Student: The target is a DUF3447 domain-containing protein from Trichomonas vaginalis, possibly just one domain of it. Where does our minibinder sit?

Target: MSNQDIHSNKYSELRNTHKYYIEIYNALYQLKTEKEEELKSIYEMIKTELIDSNKYPSKDIIEDILQIIPYNNRYTKSYLFLAKLFIDEYHVEEVNGIPNISNFLFYKEYGIKIDKSSDFGKDDIKNLDVHTENTIYRAIMNNDLERFITFTEIDGFDKDQKLESGLYPYSYEGYSLLELCCYHGAVDCFKLLRTKCSSEITQKCLEFSFLGGNPEIMS

Starting binder: MMNMYQHFDFYGRQIGRIDKYVSDKDRTLEELETQRLFLKIMEEDFKKESKNHPEFKEYIKAVLSDFSSLMRKINRLIKKKKEEEQ

Tutor: Mostly on helices. The binder's first helix lies along the target's Tyr25, Tyr29, Asp64 and Tyr71, its second covers Lys10 to His18, and its N-terminus and a loop reach the region around Glu207. All structures and binding effects here are computed, and would need experiments to confirm them.

Student: In the first trial, what does D9Y+E49A do to the predicted strength of the complex?

Tutor: Nothing notable, so the start remains the working design. In helix 1, the binder's Asp9 hydrogen-bonds to the target's Tyr29 and Gln67. Tyrosine gives up those bonds but lies against Tyr25, Tyr29 and Gln67, perhaps an even trade. Glu49 in helix 2 only grazes the target, so alanine has little to lose.

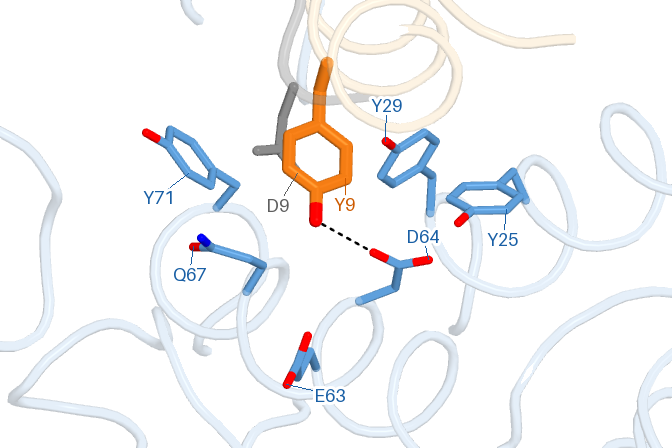
D9Y near the target's Tyr25, Tyr29 and Gln67, with the old side chain gray, the new one orange and target residues blue. Each close-up shows one of several predicted models, with close polar atoms joined by dashes; the text goes by what most predictions agree on, which may be fewer bonds.

Student: Is N3A+R17T+E30A predicted to bind less or more avidly than the working design?

Tutor: Far less avidly, with no reliable placement on the target. The binder's Asn3, in the N-terminal loop, normally touches the target's Phe208. Arg17 in helix 1 pairs with the target's Asp60 and Asp64, and Glu30 in helix 2 with its Lys10. Removing those charges plausibly hurts, though the swaps cannot be judged separately.

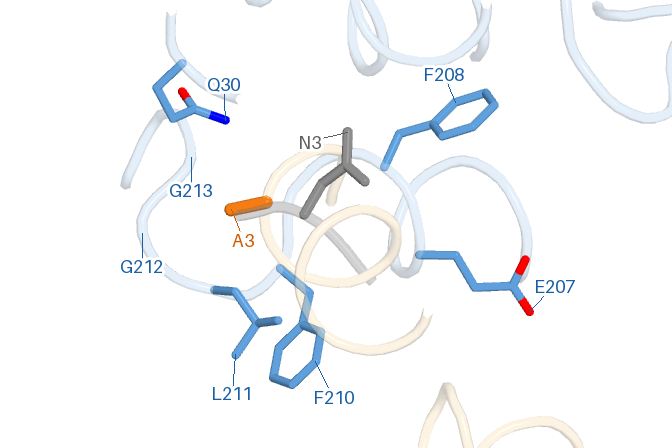
N3A, laid onto the earlier pose, near the target's Phe208 and Leu211.

Student: Do the predictions say N3D+I41R+E44K favours or disfavours binding?

Tutor: It strongly disfavours binding, and no dependable pose emerges. In helix 2, the binder's Ile41 rests on the target's Tyr11, Leu14 and Arg15, while Glu44 forms a salt bridge with Arg15. Positive replacements would probably repel that arginine. Asp3 also brings a charge beside the target's Phe208.

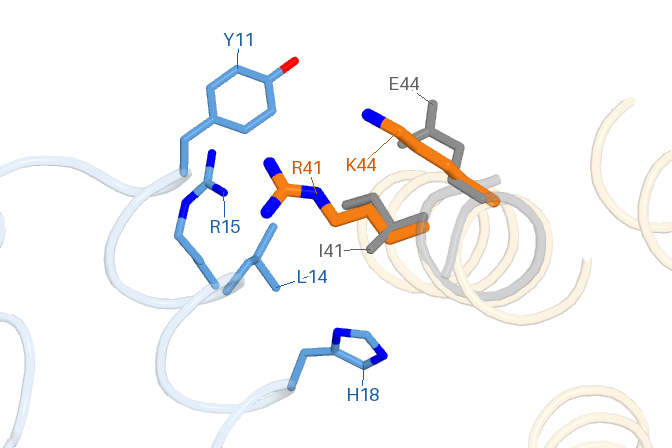
I41R+E44K beside the target's Tyr11, Leu14 and Arg15.

Student: What does R13E+F56S do to the modelled complex?

Tutor: It weakens it greatly, leaving the pose uncertain. The binder's Arg13 in helix 1 pairs with the target's Asp64, which glutamate would likely repel. Its loop residue Phe56 covers the target's Leu206, Glu207 and Phe210, a surface serine is too small to span.

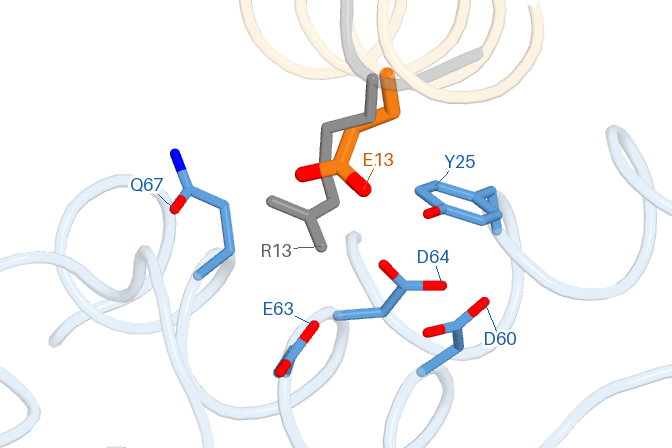
R13E, laid onto the earlier pose, near the target's Asp64 and Gln67.

Student: Should we expect Y11M+R13Q to bind less or more avidly?

Tutor: More avidly, and it becomes the working design. In helix 1, Met11 gives up the old tyrosine's contact with the target's His18. Gln13 loses the bridge to Asp64 but still touches Gln67, while the binder's Phe10 gains packing and a backbone hydrogen bond with the target's Tyr29. The helix may seat better, since the swapped residues' own contacts do not explain the gain.

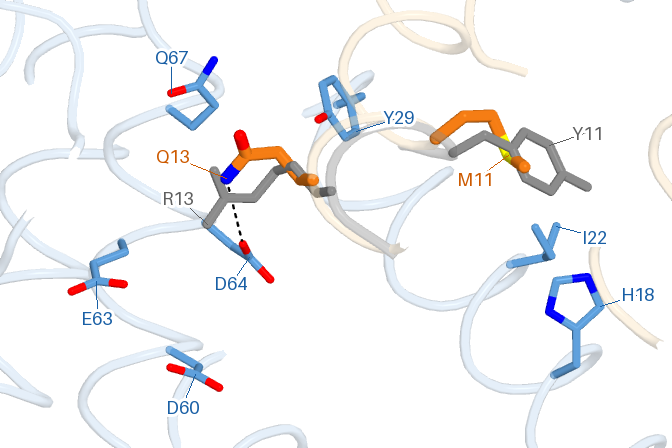
Y11M+R13Q with the target's His18, Tyr29, Asp64 and Gln67.

Student: Does D9S+T34M favour or disfavour predicted binding?

Tutor: It favours binding, and both swaps carry forward. Ser9 keeps the hydrogen bond to the target's Tyr29 but releases Gln67. The binder's Gln13 now bonds to Tyr29 and the backbone of Asp64, perhaps helped by a smaller, neutral neighbour. In helix 2, Met34 trades threonine's hydrogen bond to the target's Lys10 for packing against it.

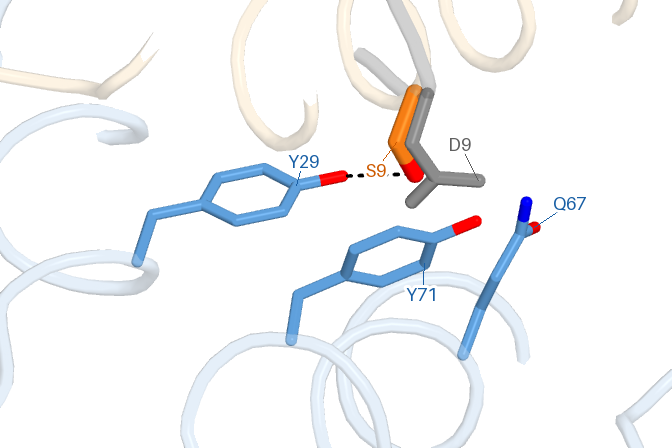
D9S beside the target's Tyr29, Gln67 and Tyr71.

Student: How does Y5N+Q13I affect the computed strength of the complex?

Tutor: It weakens it sharply, and the binder shifts. Its Tyr5, early in helix 1, lies against the target's Tyr71, Glu207 and Phe208. Asparagine bonds to the Glu207 backbone and touches Leu211, but leaves both aromatic rings. Ile13 cannot make glutamine's side-chain hydrogen bonds and only brushes the surface. Either loss could matter.

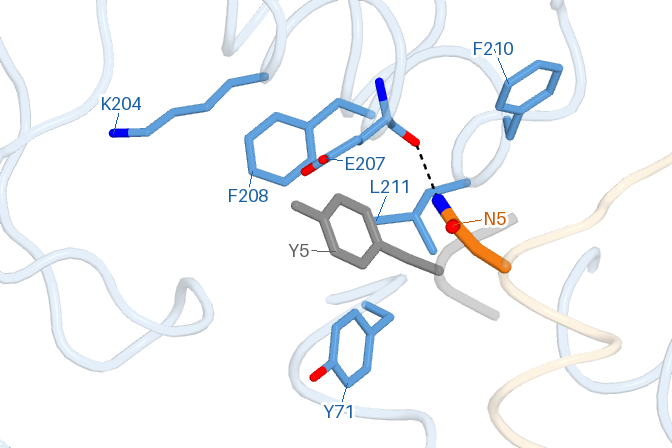
Y5N near the target's Tyr71, Glu207, Phe208 and Leu211.

Student: Is M1S+Y5I+S9H expected to bind less or more avidly?

Tutor: About equally avidly, so the working design stands. Ile5 retains the packing on the target's Tyr71 and Phe208, suggesting that a ring is optional. His9 still bonds to the target's Tyr29, although the binder's Gln13 loses its bonds to Tyr29 and Asp64. At the N-terminus, Ser1 drops a backbone bond to the target's Gln30.

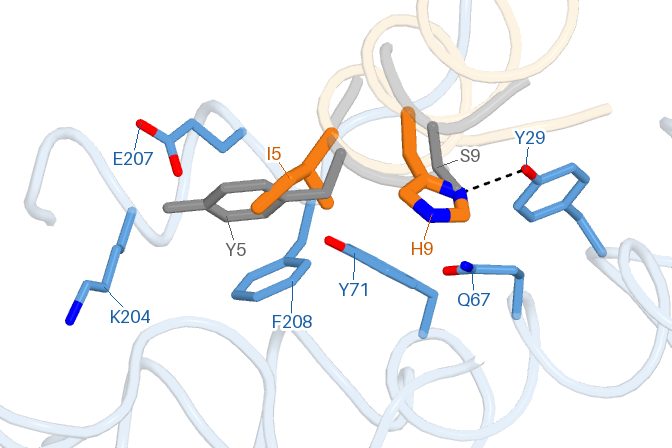
Y5I+S9H among the target's Tyr29, Gln67, Tyr71 and Phe208.

Student: In the predictions, does Q6F+F10K+D45N favour or disfavour binding?

Tutor: It heavily disfavours it, with no trustworthy pose. In helix 1, Gln6 hydrogen-bonds to the target's Gln30 and the backbones of Tyr29 and Tyr71, which a phenyl ring cannot do. Lys10 replaces a ring nestled against the target's Ile22, Tyr25 and Tyr29. In helix 2, Asn45 removes a charge paired with the target's Arg15. Any of these could contribute.

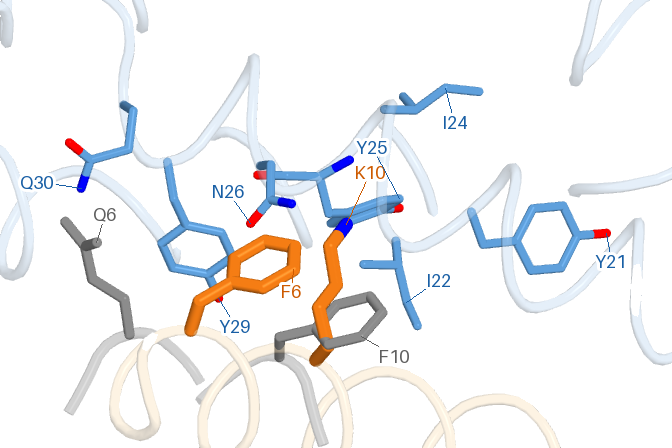
Q6F+F10K, laid onto the earlier pose, near the target's Ile22, Tyr25, Tyr29 and Gln30.

Student: What does Y5L+M34L+F38L do to predicted binding strength?

Tutor: It lowers it substantially. Of tyrosine's target partners, Leu5 keeps only Tyr71. In helix 2, Leu34 loses the target's Leu14, and Leu38 keeps Leu14 and His18 but misses Thr17 and Tyr21. All remain hydrophobic, so shape and reach are the likely problem.

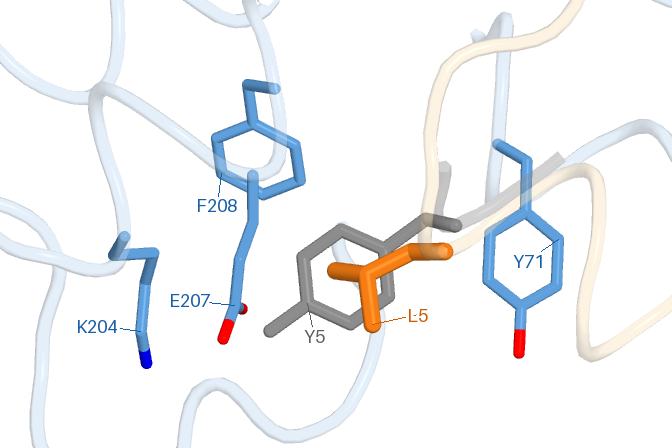
Y5L near the target's Tyr71, Glu207 and Phe208.

Student: Is Y5I+M34T+Y59R modelled as binding less or more avidly?

Tutor: More avidly, making it the new working design. Ile5 fits against the target's Tyr71, Tyr170 and Phe208, and the restored Thr34 again bonds to its Lys10. In helix 3, Tyr59 hardly reaches the target's Glu207, whereas arginine forms a salt bridge with it. That may make up for Tyr5's lost bond to Glu207, but no swap earns the credit alone.

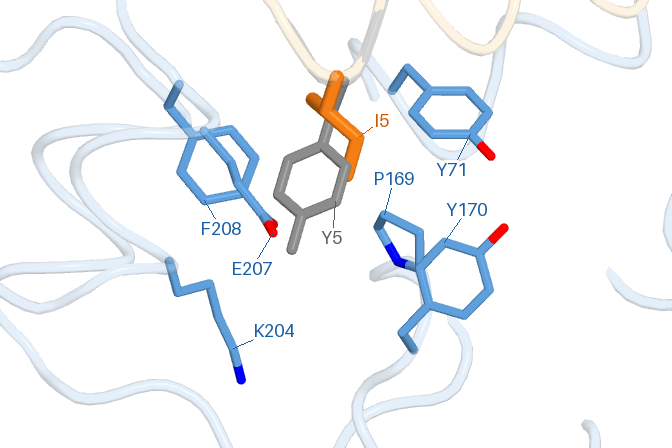
Y5I among the target's Tyr71, Tyr170 and Phe208.

Student: Would F10Y+D45L be expected to favour or disfavour binding?

Tutor: To disfavour it markedly. The binder's Tyr10 contacts the target's His18 and Tyr21, but loses phenylalanine's packing and backbone bond with Tyr29. Leu45 still touches the target's His18 but cannot pair with Arg15. The added hydroxyl, the missing charge or both may be responsible.

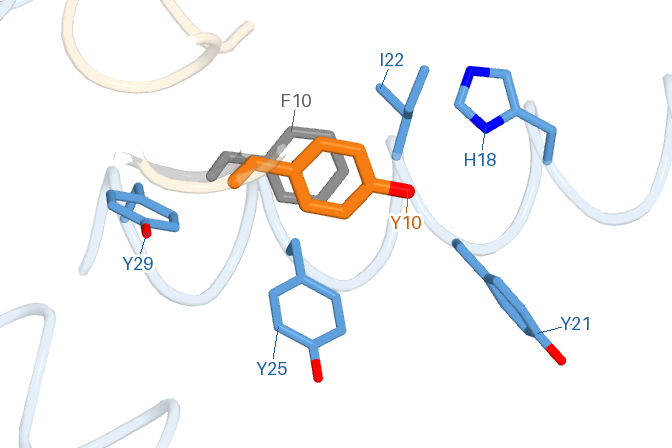
F10Y with the target's His18, Tyr21, Ile22, Tyr25 and Tyr29.

Student: What does Q6E+E49D do to the complex's predicted strength?

Tutor: It reduces it greatly, and the pose moves. Glu6 keeps the bond to the target's Gln30 but loses those to the Tyr29 and Tyr71 backbones, probably because glutamate lacks glutamine's hydrogen-bond donor. The binder's position 49 has little target contact either way, so suspicion falls mainly on Glu6.

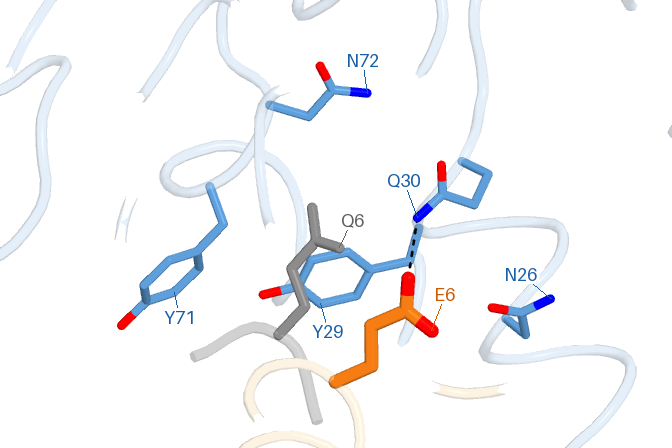
Q6E beside the target's Tyr29, Gln30 and Tyr71.

Student: Does M2I+Q13W bind less or more avidly in the predictions?

Tutor: Much less avidly, with the binder displaced. Its N-terminal Met2 lies on the target's Tyr25, Asn26 and Tyr29, whereas isoleucine makes no lasting contact. Trp13 spreads across the target's Tyr25, Tyr29, Asp64, Gln67 and Ile68 but forfeits glutamine's hydrogen bonds. Its bulk may push the helix out of place.

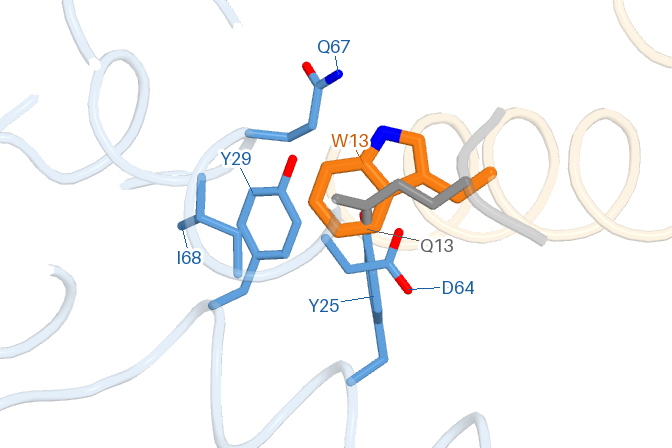
Q13W against the target's Tyr25, Tyr29, Asp64, Gln67 and Ile68.

Student: Does M4D+F10L+I41P favour or disfavour modelled binding?

Tutor: It strongly disfavours it, and no convincing pose remains. Asp4 puts a negative charge at the start of helix 1, where methionine touches the target's Leu211 and bonds through its backbone to Glu207. Leu10 removes the ring facing the target's Tyr25 and Tyr29. Proline replaces the well-packed Ile41 and may kink helix 2.

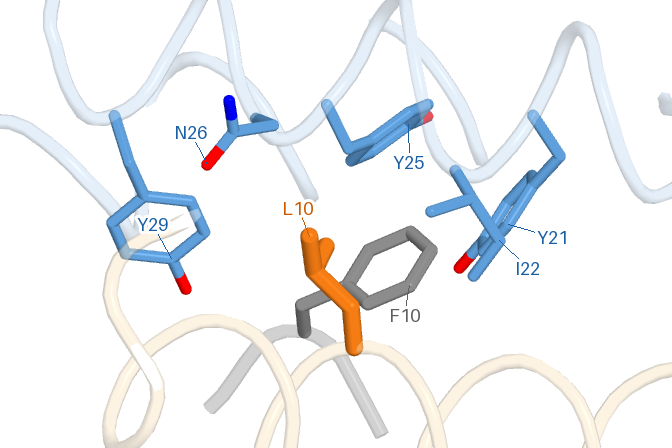
F10L near the target's Ile22, Tyr25 and Tyr29.

Student: How should F38M+I41E change the strength of the complex?

Tutor: It is predicted to weaken it considerably. Met38 loses the target's Thr17 and Tyr21. Glu41 gains a salt bridge to the target's Arg15 but abandons Tyr11, Leu14 and His18. The new charge pair apparently cannot repay the lost packing.

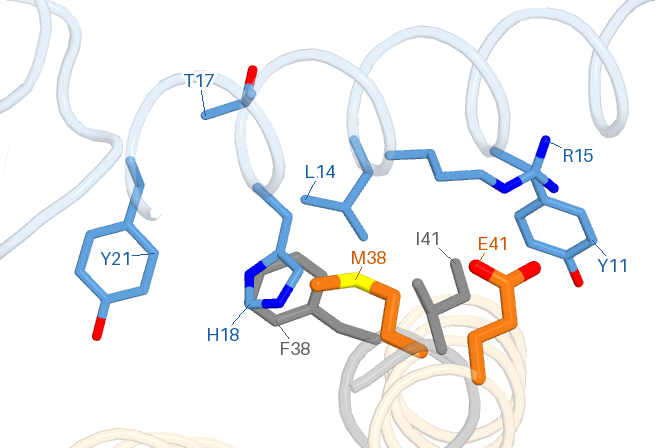
F38M+I41E beside the target's Leu14, Arg15, His18 and Tyr21.

Student: Is H7S+F10K+F38W computed to bind less or more avidly?

Tutor: Far less avidly. Position 7 in helix 1 has no persistent target contact before or after. The binder's Lys10 reaches the target's Tyr21 and Asp64 but leaves Ile22 and Tyr29. Trp38, despite its size, loses the target's Tyr21. Both phenylalanines seem hard to replace.

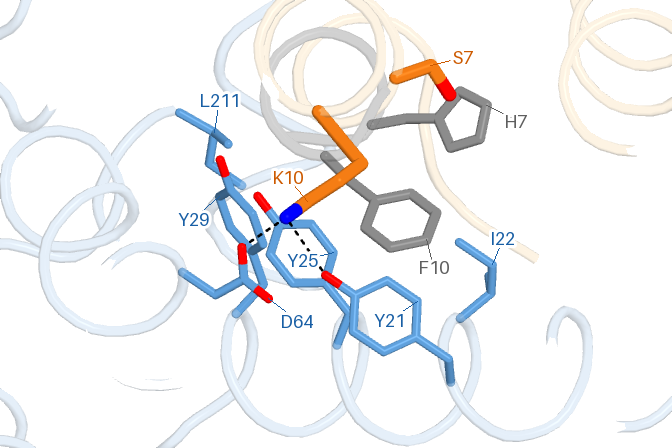
H7S+F10K with the target's Tyr21, Ile22, Tyr29 and Asp64.

Student: Is Q13R+F38S predicted to favour or disfavour binding?

Tutor: It disfavours it by a wide margin, and the pose shifts. Arg13 regains its bridge to the target's Asp64 and bonds to Tyr25, but loses glutamine's bonds to Tyr29 and Gln67. Ser38 scarcely reaches the target's Leu14, uncovering phenylalanine's patch. Since the starting design accommodates Arg13, serine may be the larger problem.

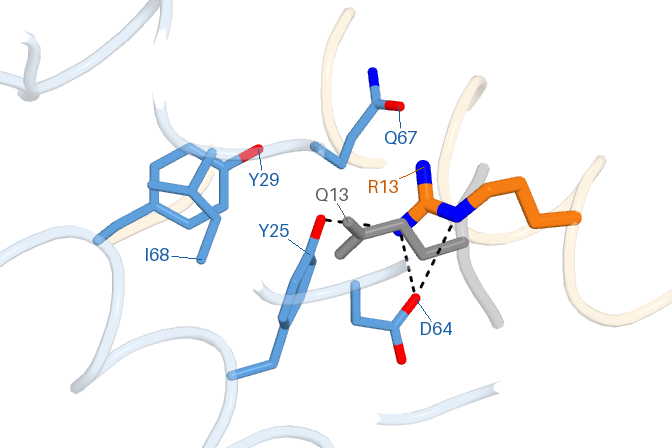
Q13R near the target's Tyr25, Tyr29, Asp64 and Gln67.

Student: Which design comes out best overall?

Tutor: The one carrying Y5I+D9S+Y11M+R13Q+Y59R. It is predicted to bind far better than the start, with a confidently modelled interface.

Final binder: MMNMIQHFSFMGQQIGRIDKYVSDKDRTLEELETQRLFLKIMEEDFKKESKNHPEFKERIKAVLSDFSSLMRKINRLIKKKKEEEQ

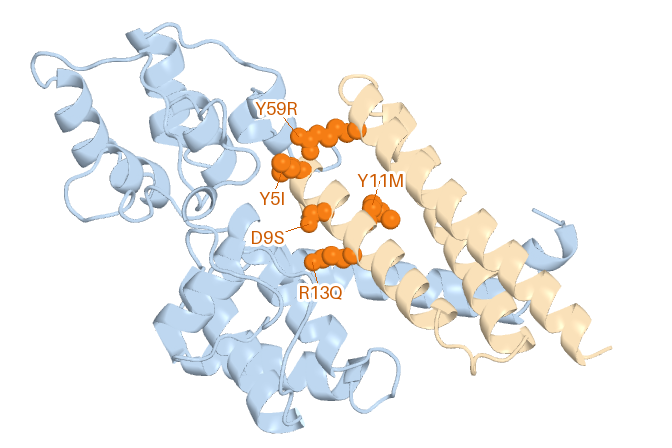
The whole final complex, with the target pale blue, the binder pale orange and side chains that differ from the start as orange spheres.

Student: So what does this target want from a binder?

Tutor: The predictions favour closely fitted hydrophobic side chains at these binder positions: Ile5 against the target's Tyr71 and Phe208, Phe10 against Ile22, Tyr25 and Tyr29, and Phe38 and Ile41 over Leu14 and His18. Around the target's Tyr29, they favour neutral hydrogen bonders, namely Gln6, Gln13 and Ser9, although position 9 is fairly tolerant.

They also favour complementary charges: the binder's Glu30 for the target's Lys10, Glu44 and Asp45 for Arg15, and Arg59 for Glu207, with Arg17 and Phe56 left in place. They argue against positive charge facing the target's Arg15, acid at binder position 6 or 13, hydrophobic bulk at 13, and trading fitted packing for a salt bridge. Because the swaps come in groups, each single-position preference remains an inference.